The target is ClpS from Cyanobacteriota, an adapter protein that delivers substrates to the ATP-dependent Clp protease. The site is a helical patch on its surface, and the binder is a 113-residue nanobody. All structures and binding effects described here are computed predictions, and none has been measured.

Target sequence: MSVETLEKRSVVRKPAPRYRVLLHNDDFNTMEYVVQVLIQTVAGMTQPQAVSIMMEAHTNGMALVITCAQEHAEFYCETLKNHGLSSTIEPDE

Starting nanobody: QVQLQESGGGLVQAGGSLRLSCAASGNPYDLLALGWYRQAPGKEREFVAAIISDGKAYYADSVKGRFTISRDNAKNTVYLQMNSLKPEDTAVYYCASLLSGYWGQGTQVTVSS

In silico complex, binder last:
Amino acid sequence: MSVETLEKRSVVRKPAPRYRVLLHNDDFNTMEYVVQVLIQTVAGMTQPQAVSIMMEAHTNGMALVITCAQEHAEFYCETLKNHGLSSTIEPDE
Amino acid sequence: QVQLQESGGGLVQAGGSLRLSCAASGNPYDLLALGWYRQAPGKEREFVAAIISDGKAYYADSVKGRFTISRDNAKNTVYLQMNSLKPEDTAVYYCASLLSGYWGQGTQVTVSS
């Protein structure tokens, strides 16, 4: 009977899955309002960071807000939507 | 309140270059994101370029590769270097404080064939 040649599988603990929170362009909210909502919603968000995210969404249609654990990404996305912004999440491959 | 003063407009032949300047003053929030809009006769005002206090720059697709925005934070002055100008770039160019929604009186740029 042939010897089993399967490599001993090392135990590798995968990091918790991460999700990207995306902001999409909209034509209804002012730039100032978008910036204020981002700062209020995302812990540690600075004014320059929020402006950069808003400008990226404005110029390119979409911007990455933050990459984080799924539960936080869902919270951020829902909070942004509750403030009238357009937001989605997706797995960080 | 923000104050914005544009300069550097003029007449230039197609393919030429021009540099616009904007002296800005106001509270730090109003100066955080500065930029340029333009309006040609009979058209809506359109975004041209913006620059954040950290130096990040953003451009409309129609000017990418031809226009460069920069700023001197010590002087709160923003520059728009316009190269390879085309007749469709003819417009009044307005310096703007993006977060406050204010813009200056504008400076005329005319690009002849």

Residues are numbered sequentially along each chain, without an antibody numbering scheme. The site comprises target M31, E32, V35, Q47, P48, V51, S52, M54, M55, E56, H58, T59 and N60. The nanobody meets it with Y29 and L32 in CDR1, F47 in the framework, I52 and Y58 in CDR2, and L98 and L99 in CDR3. Each mutant is made from the working design, the best so far, and compared with it.

Would you keep the Y59G/L99R mutant or drop it? Drop it; predicted binding suffers greatly. Binder Y59, in CDR2, only grazes target T59, while binder L99 rests on target M31 and V51. The mutant has no reliable pose. A charge against those nonpolar side chains could be costly, as could glycine's flexibility, but the two effects cannot be separated.

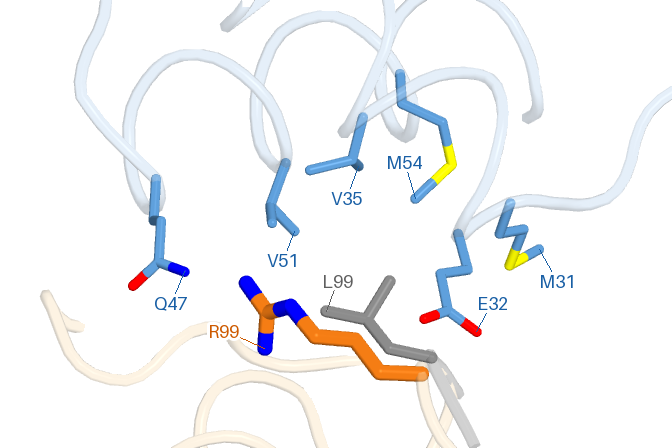
L99R laid onto the earlier pose near target M31, E32 and V51, with the old side chain gray, the new one orange and target residues blue. Dashes in these pictures mark polar contacts in a single prediction; the text counts only contacts that most of the models share.

What is the predicted effect of I52F/K56M on binding or two? Strongly negative. In CDR2, I52 lies against target V51, and K56 just brushes target S52. No dependable pose emerges for the mutant. The rigid ring may crowd the site, or the lysine's charge may be missed.

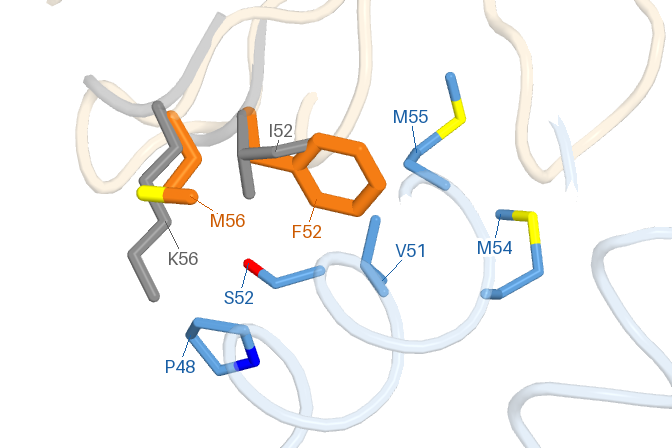
I52F/K56M laid onto the earlier pose near target P48, V51 and S52.

How would you describe the impact of L99I on binding? Negative, by prediction. Isoleucine keeps target V51 but trades target M31 for E32, while binder Y29 picks up target V35. The two side chains are equal in size, so branching closer to the backbone probably suits this spot less well.

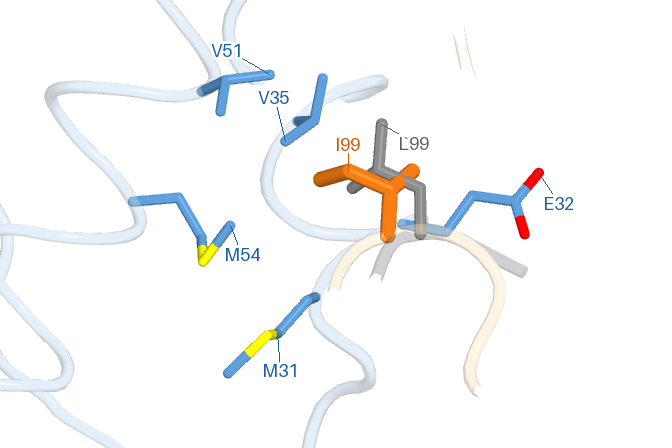
L99I near target M31, E32 and V51.

Suppose you need a binder at least as good as the working design. Does Y58F clear that bar? Yes, and it is predicted to surpass it. Binder Y58 hydrogen-bonds to the backbone of target S52 and leans on target M55 and T59. Phenylalanine gives up that bond and settles against target S52, M55 and E56. New hydrogen bonds join binder Y29 to target E32 and binder K56 to target S52. Removing the hydroxyl seems to let the ring and the surrounding interface seat better. Y58F is carried forward.

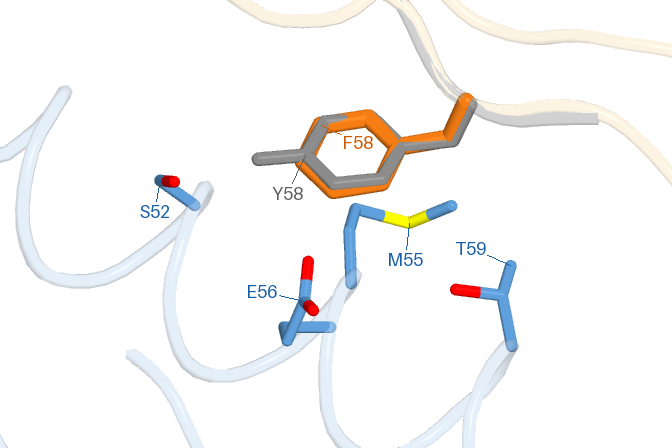
Y58F near target S52, M55, E56 and T59.

Does A50L/F58Q bind more or less tightly than the working design? Far less tightly, according to the prediction. Binder A50, in CDR2, scarcely reaches target M55, which binder F58 covers along with target S52 and E56. The mutant cannot be placed with confidence. Leucine may need too much room, and glutamine lacks the ring's flat nonpolar face; either could be responsible.

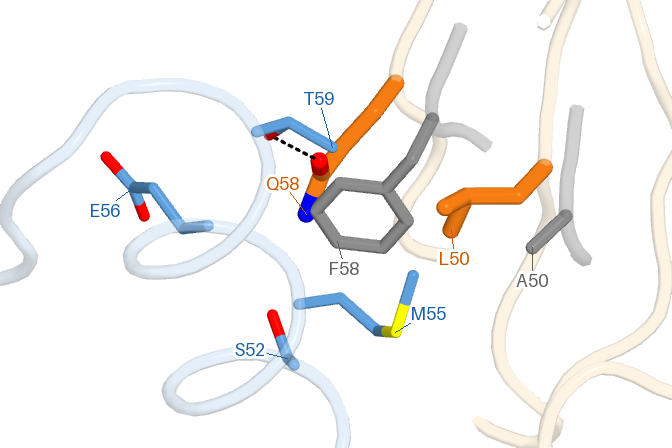
A50L/F58Q near target S52, M55 and E56.

How would one expect I52M to compare with the working design? Much weaker binding is anticipated. Methionine touches target P48, V51 and S52, just as isoleucine now does. Elsewhere, binder Y29 loses its hydrogen bond to target E32 and gains contact with target Q47. That shift may contribute, but the contacts at the substituted position do not explain the drop.

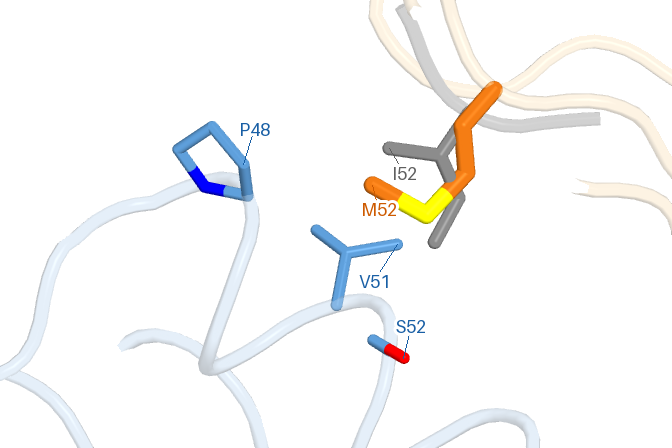
I52M near target P48, V51 and S52.

Is L32V/A33W a mutant to keep or to drop? One to drop; predicted binding falls steeply. In CDR1, L32 sits against target Q47 and V51, and A33 hardly touches V51. No trustworthy pose is found. Valine may be too short or tryptophan too bulky, and this pair does not tell us which.

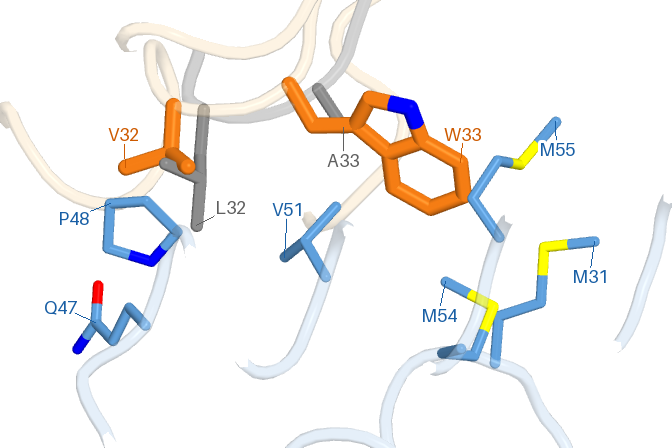
L32V/A33W near target Q47, V51 and M55.

What is the predicted effect of L99H? Negative. Leucine here contacts target M31, and histidine reaches both M31 and V51. Binder Y29 gains target V35 and Q47, but binder I52 slips from target V51 and S52 to M55, and binder K56 loses its hydrogen bond to S52. A polar ring probably fits this nonpolar spot poorly, with effects that spread to CDR2.

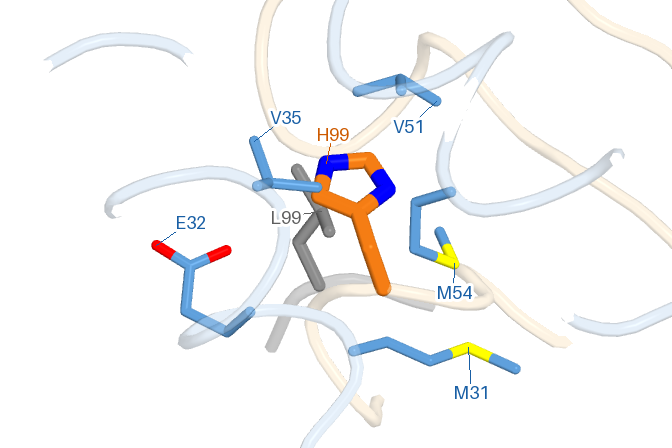
L99H near target M31, V35 and V51.

How would you describe the impact of A33L? Positive, the prediction says. Where alanine only skims target V51, leucine presses against both V51 and M55. Binder K56 gains a salt bridge to target E56, although binder L98 loses touch with target M55. Leucine plausibly fills spare room between two nonpolar side chains. A33L joins Y58F in the working design.

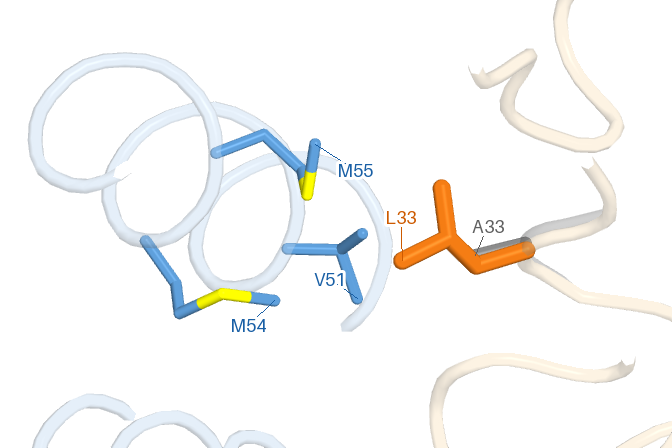
A33L near target V51, M54 and M55.

Does L32H meet the standard of the working design? No, its predicted binding falls short. Histidine keeps the leucine's contacts with target Q47 and V51 and adds target P48. Touching more residues does not ensure a better fit, and a polar ring may be a poorer partner for valine and proline.

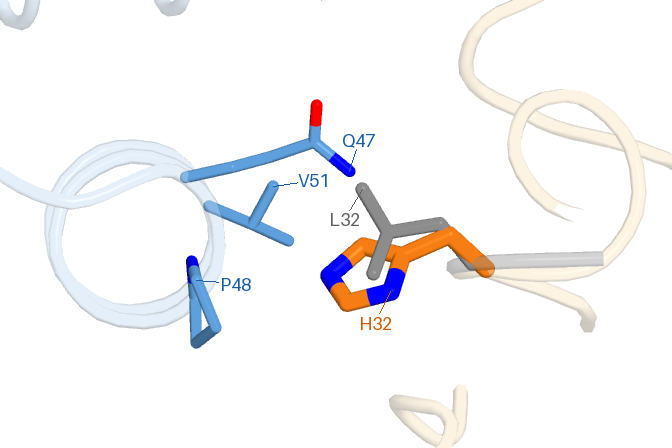
L32H near target Q47, P48 and V51.

Does Y29P tighten or loosen binding? It is predicted to loosen it. Binder Y29 both lies against target E32 and hydrogen-bonds to it, whereas proline makes no lasting contact with the target. The loss of the tyrosine's reach and hydroxyl is the likely cause, though proline may also reshape CDR1.

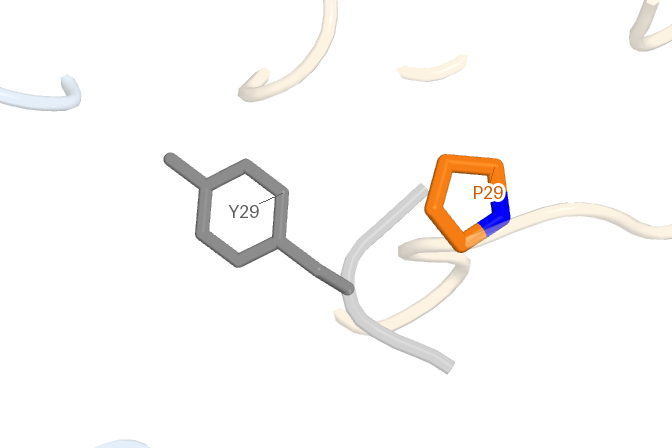
Y29P, with the old binder laid onto the new pose and no target residue close enough to be drawn.

What would one anticipate for L32I/F58L? Far weaker binding is expected. Binder L32 contacts target Q47 and V51, and binder F58 contacts target S52, M55 and E56; with both replaced, no convincing pose remains. Both substitutions stay hydrophobic, which suggests that shape matters at one or both positions.

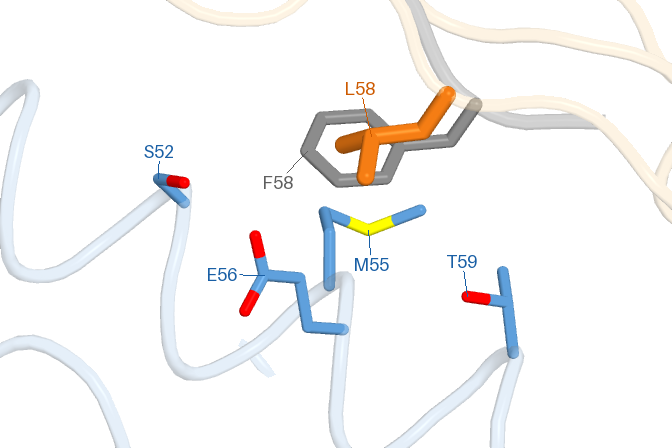
F58L near target S52, M55 and E56.

Would you keep F58H or drop it? Drop it; predicted binding suffers. Of the phenylalanine's partners, target S52, M55 and E56, histidine retains only M55. Its smaller, more polar ring apparently covers this surface less well.

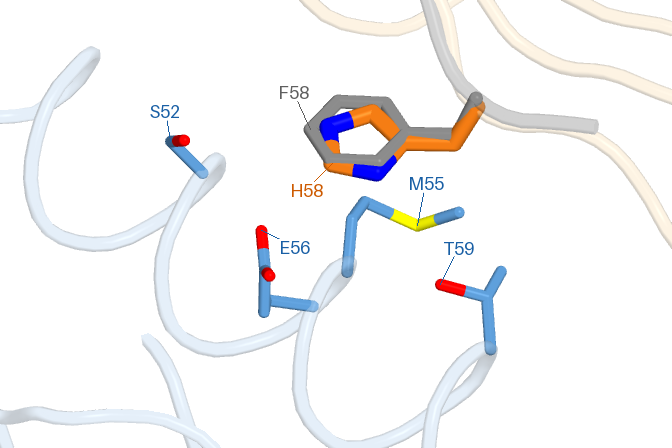
F58H near target S52, M55 and E56.

What is the predicted effect of Y29E/F58N, in brief? Strongly negative. Glutamate loses the tyrosine's hold on target E32, whose like charge may repel it. Asparagine keeps target M55 but leaves S52 and E56 for T59, to which it hydrogen-bonds. Both substitutions give up established contacts, so neither can be singled out.

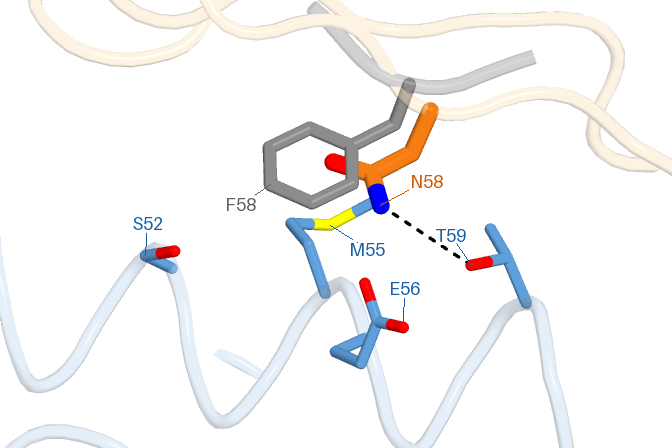
F58N near target S52, M55, E56 and T59.

How would you describe the impact of L99F? Very negative, by prediction. Leucine contacts target M31, and phenylalanine extends to target V35 and V51 as well. The added contacts do not explain the decline. Since isoleucine and histidine also fare worse, this position probably prefers leucine's particular shape.

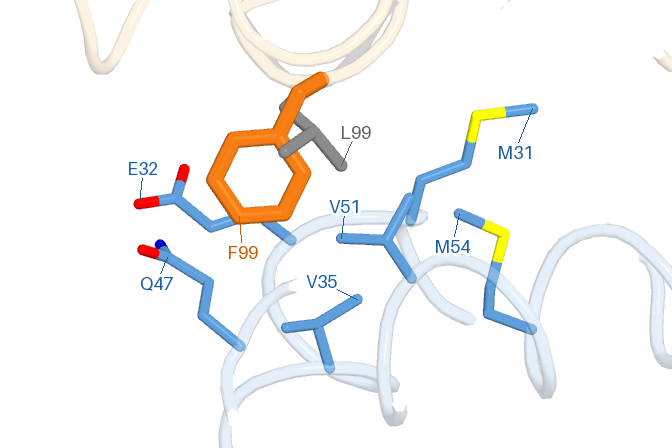
L99F near target M31, V35 and V51.

If you need to match the working design, does I52M/S100R clear the bar? Yes, it is predicted to exceed it. Methionine keeps the isoleucine's contacts with target V51 and S52 and adds target P48. In CDR3, serine has no stable contact, while arginine lies against target E32, where opposite charges may help even without a salt bridge. I52M alone fares much worse before A33L is present, so the arginine or the changed background may make the difference. S100R is not tested alone, and both substitutions are carried forward.

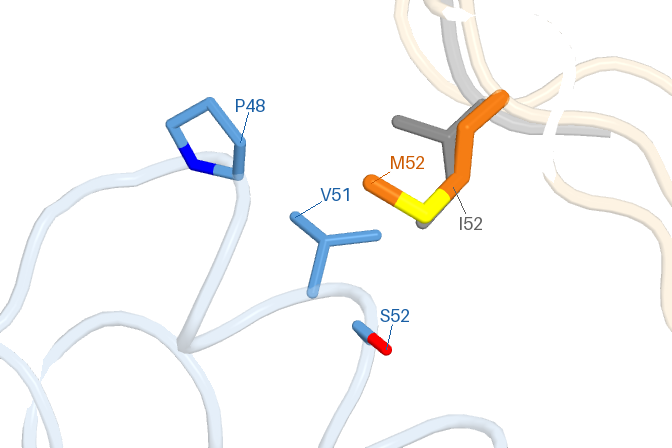
I52M near target P48, V51 and S52.

Does F58Q, on its own, bind more or less tightly than the working design? Much less tightly, as modelled. Glutamine keeps target M55 and hydrogen-bonds to target T59 but leaves target S52 and E56. Binder F47 loses target M55 and T59, and binder Y29 loses its hydrogen bond to target E32. The new polar bond seems a poor exchange for a ring that helps position the whole interface.

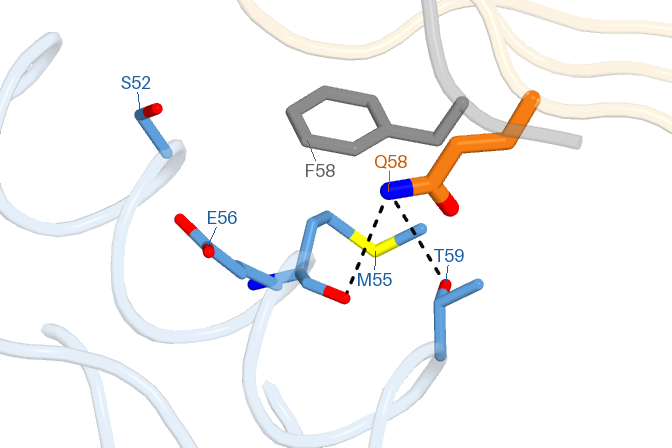
F58Q near target S52, M55, E56 and T59.

What would one expect of F58L by itself? Much weaker binding is predicted. Leucine keeps target M55 but moves from target S52 and E56 to target H58 and T59. Binder F47 and Y29 suffer the same losses as with glutamine. Hydrophobicity alone thus appears insufficient, and the flat ring probably matters.

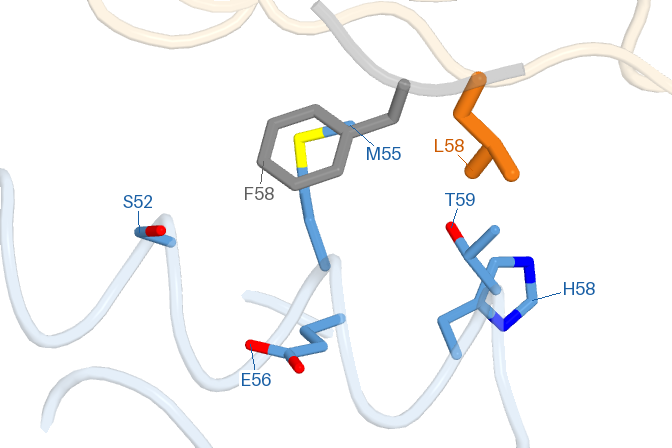
F58L near target M55, H58 and T59.

The best design overall carries A33L/I52M/Y58F/S100R. It is predicted to bind far better than the starting nanobody, with a confidently modelled interface.

Final nanobody: QVQLQESGGGLVQAGGSLRLSCAASGNPYDLLLLGWYRQAPGKEREFVAAIMSDGKAFYADSVKGRFTISRDNAKNTVYLQMNSLKPEDTAVYYCASLLRGYWGQGTQVTVSS

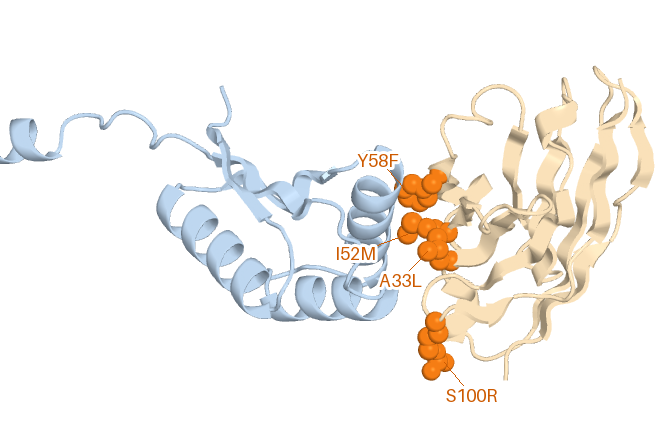
The final complex, with the target pale blue, the binder pale orange and the side chains that differ from the start as orange spheres.

The predictions favor a binder that covers target M31, V51 and M55 with well-fitted nonpolar side chains. Leucine suits binder position 33, between target V51 and M55. It is also the preferred residue among those tried at position 32, beside target Q47, and at position 99, beside target M31 and V51, while binder L98 covers M31. Binder position 58 does best with phenylalanine against target S52, M55 and E56, with binder F47 alongside on target M55 and T59.

Around this core, the favored design has binder Y29 hydrogen-bonded to target E32 and binder K56 bonded to target S52 and E56. Binder M52, on target P48, V51 and S52, and binder R100, on target E32, are supported only as a pair in the A33L background. The predictions discourage polar or aliphatic replacements for binder F58, rings or isoleucine at position 99, histidine at position 32 and loss of the tyrosine at position 29, even when a substitution adds a contact or a hydrogen bond.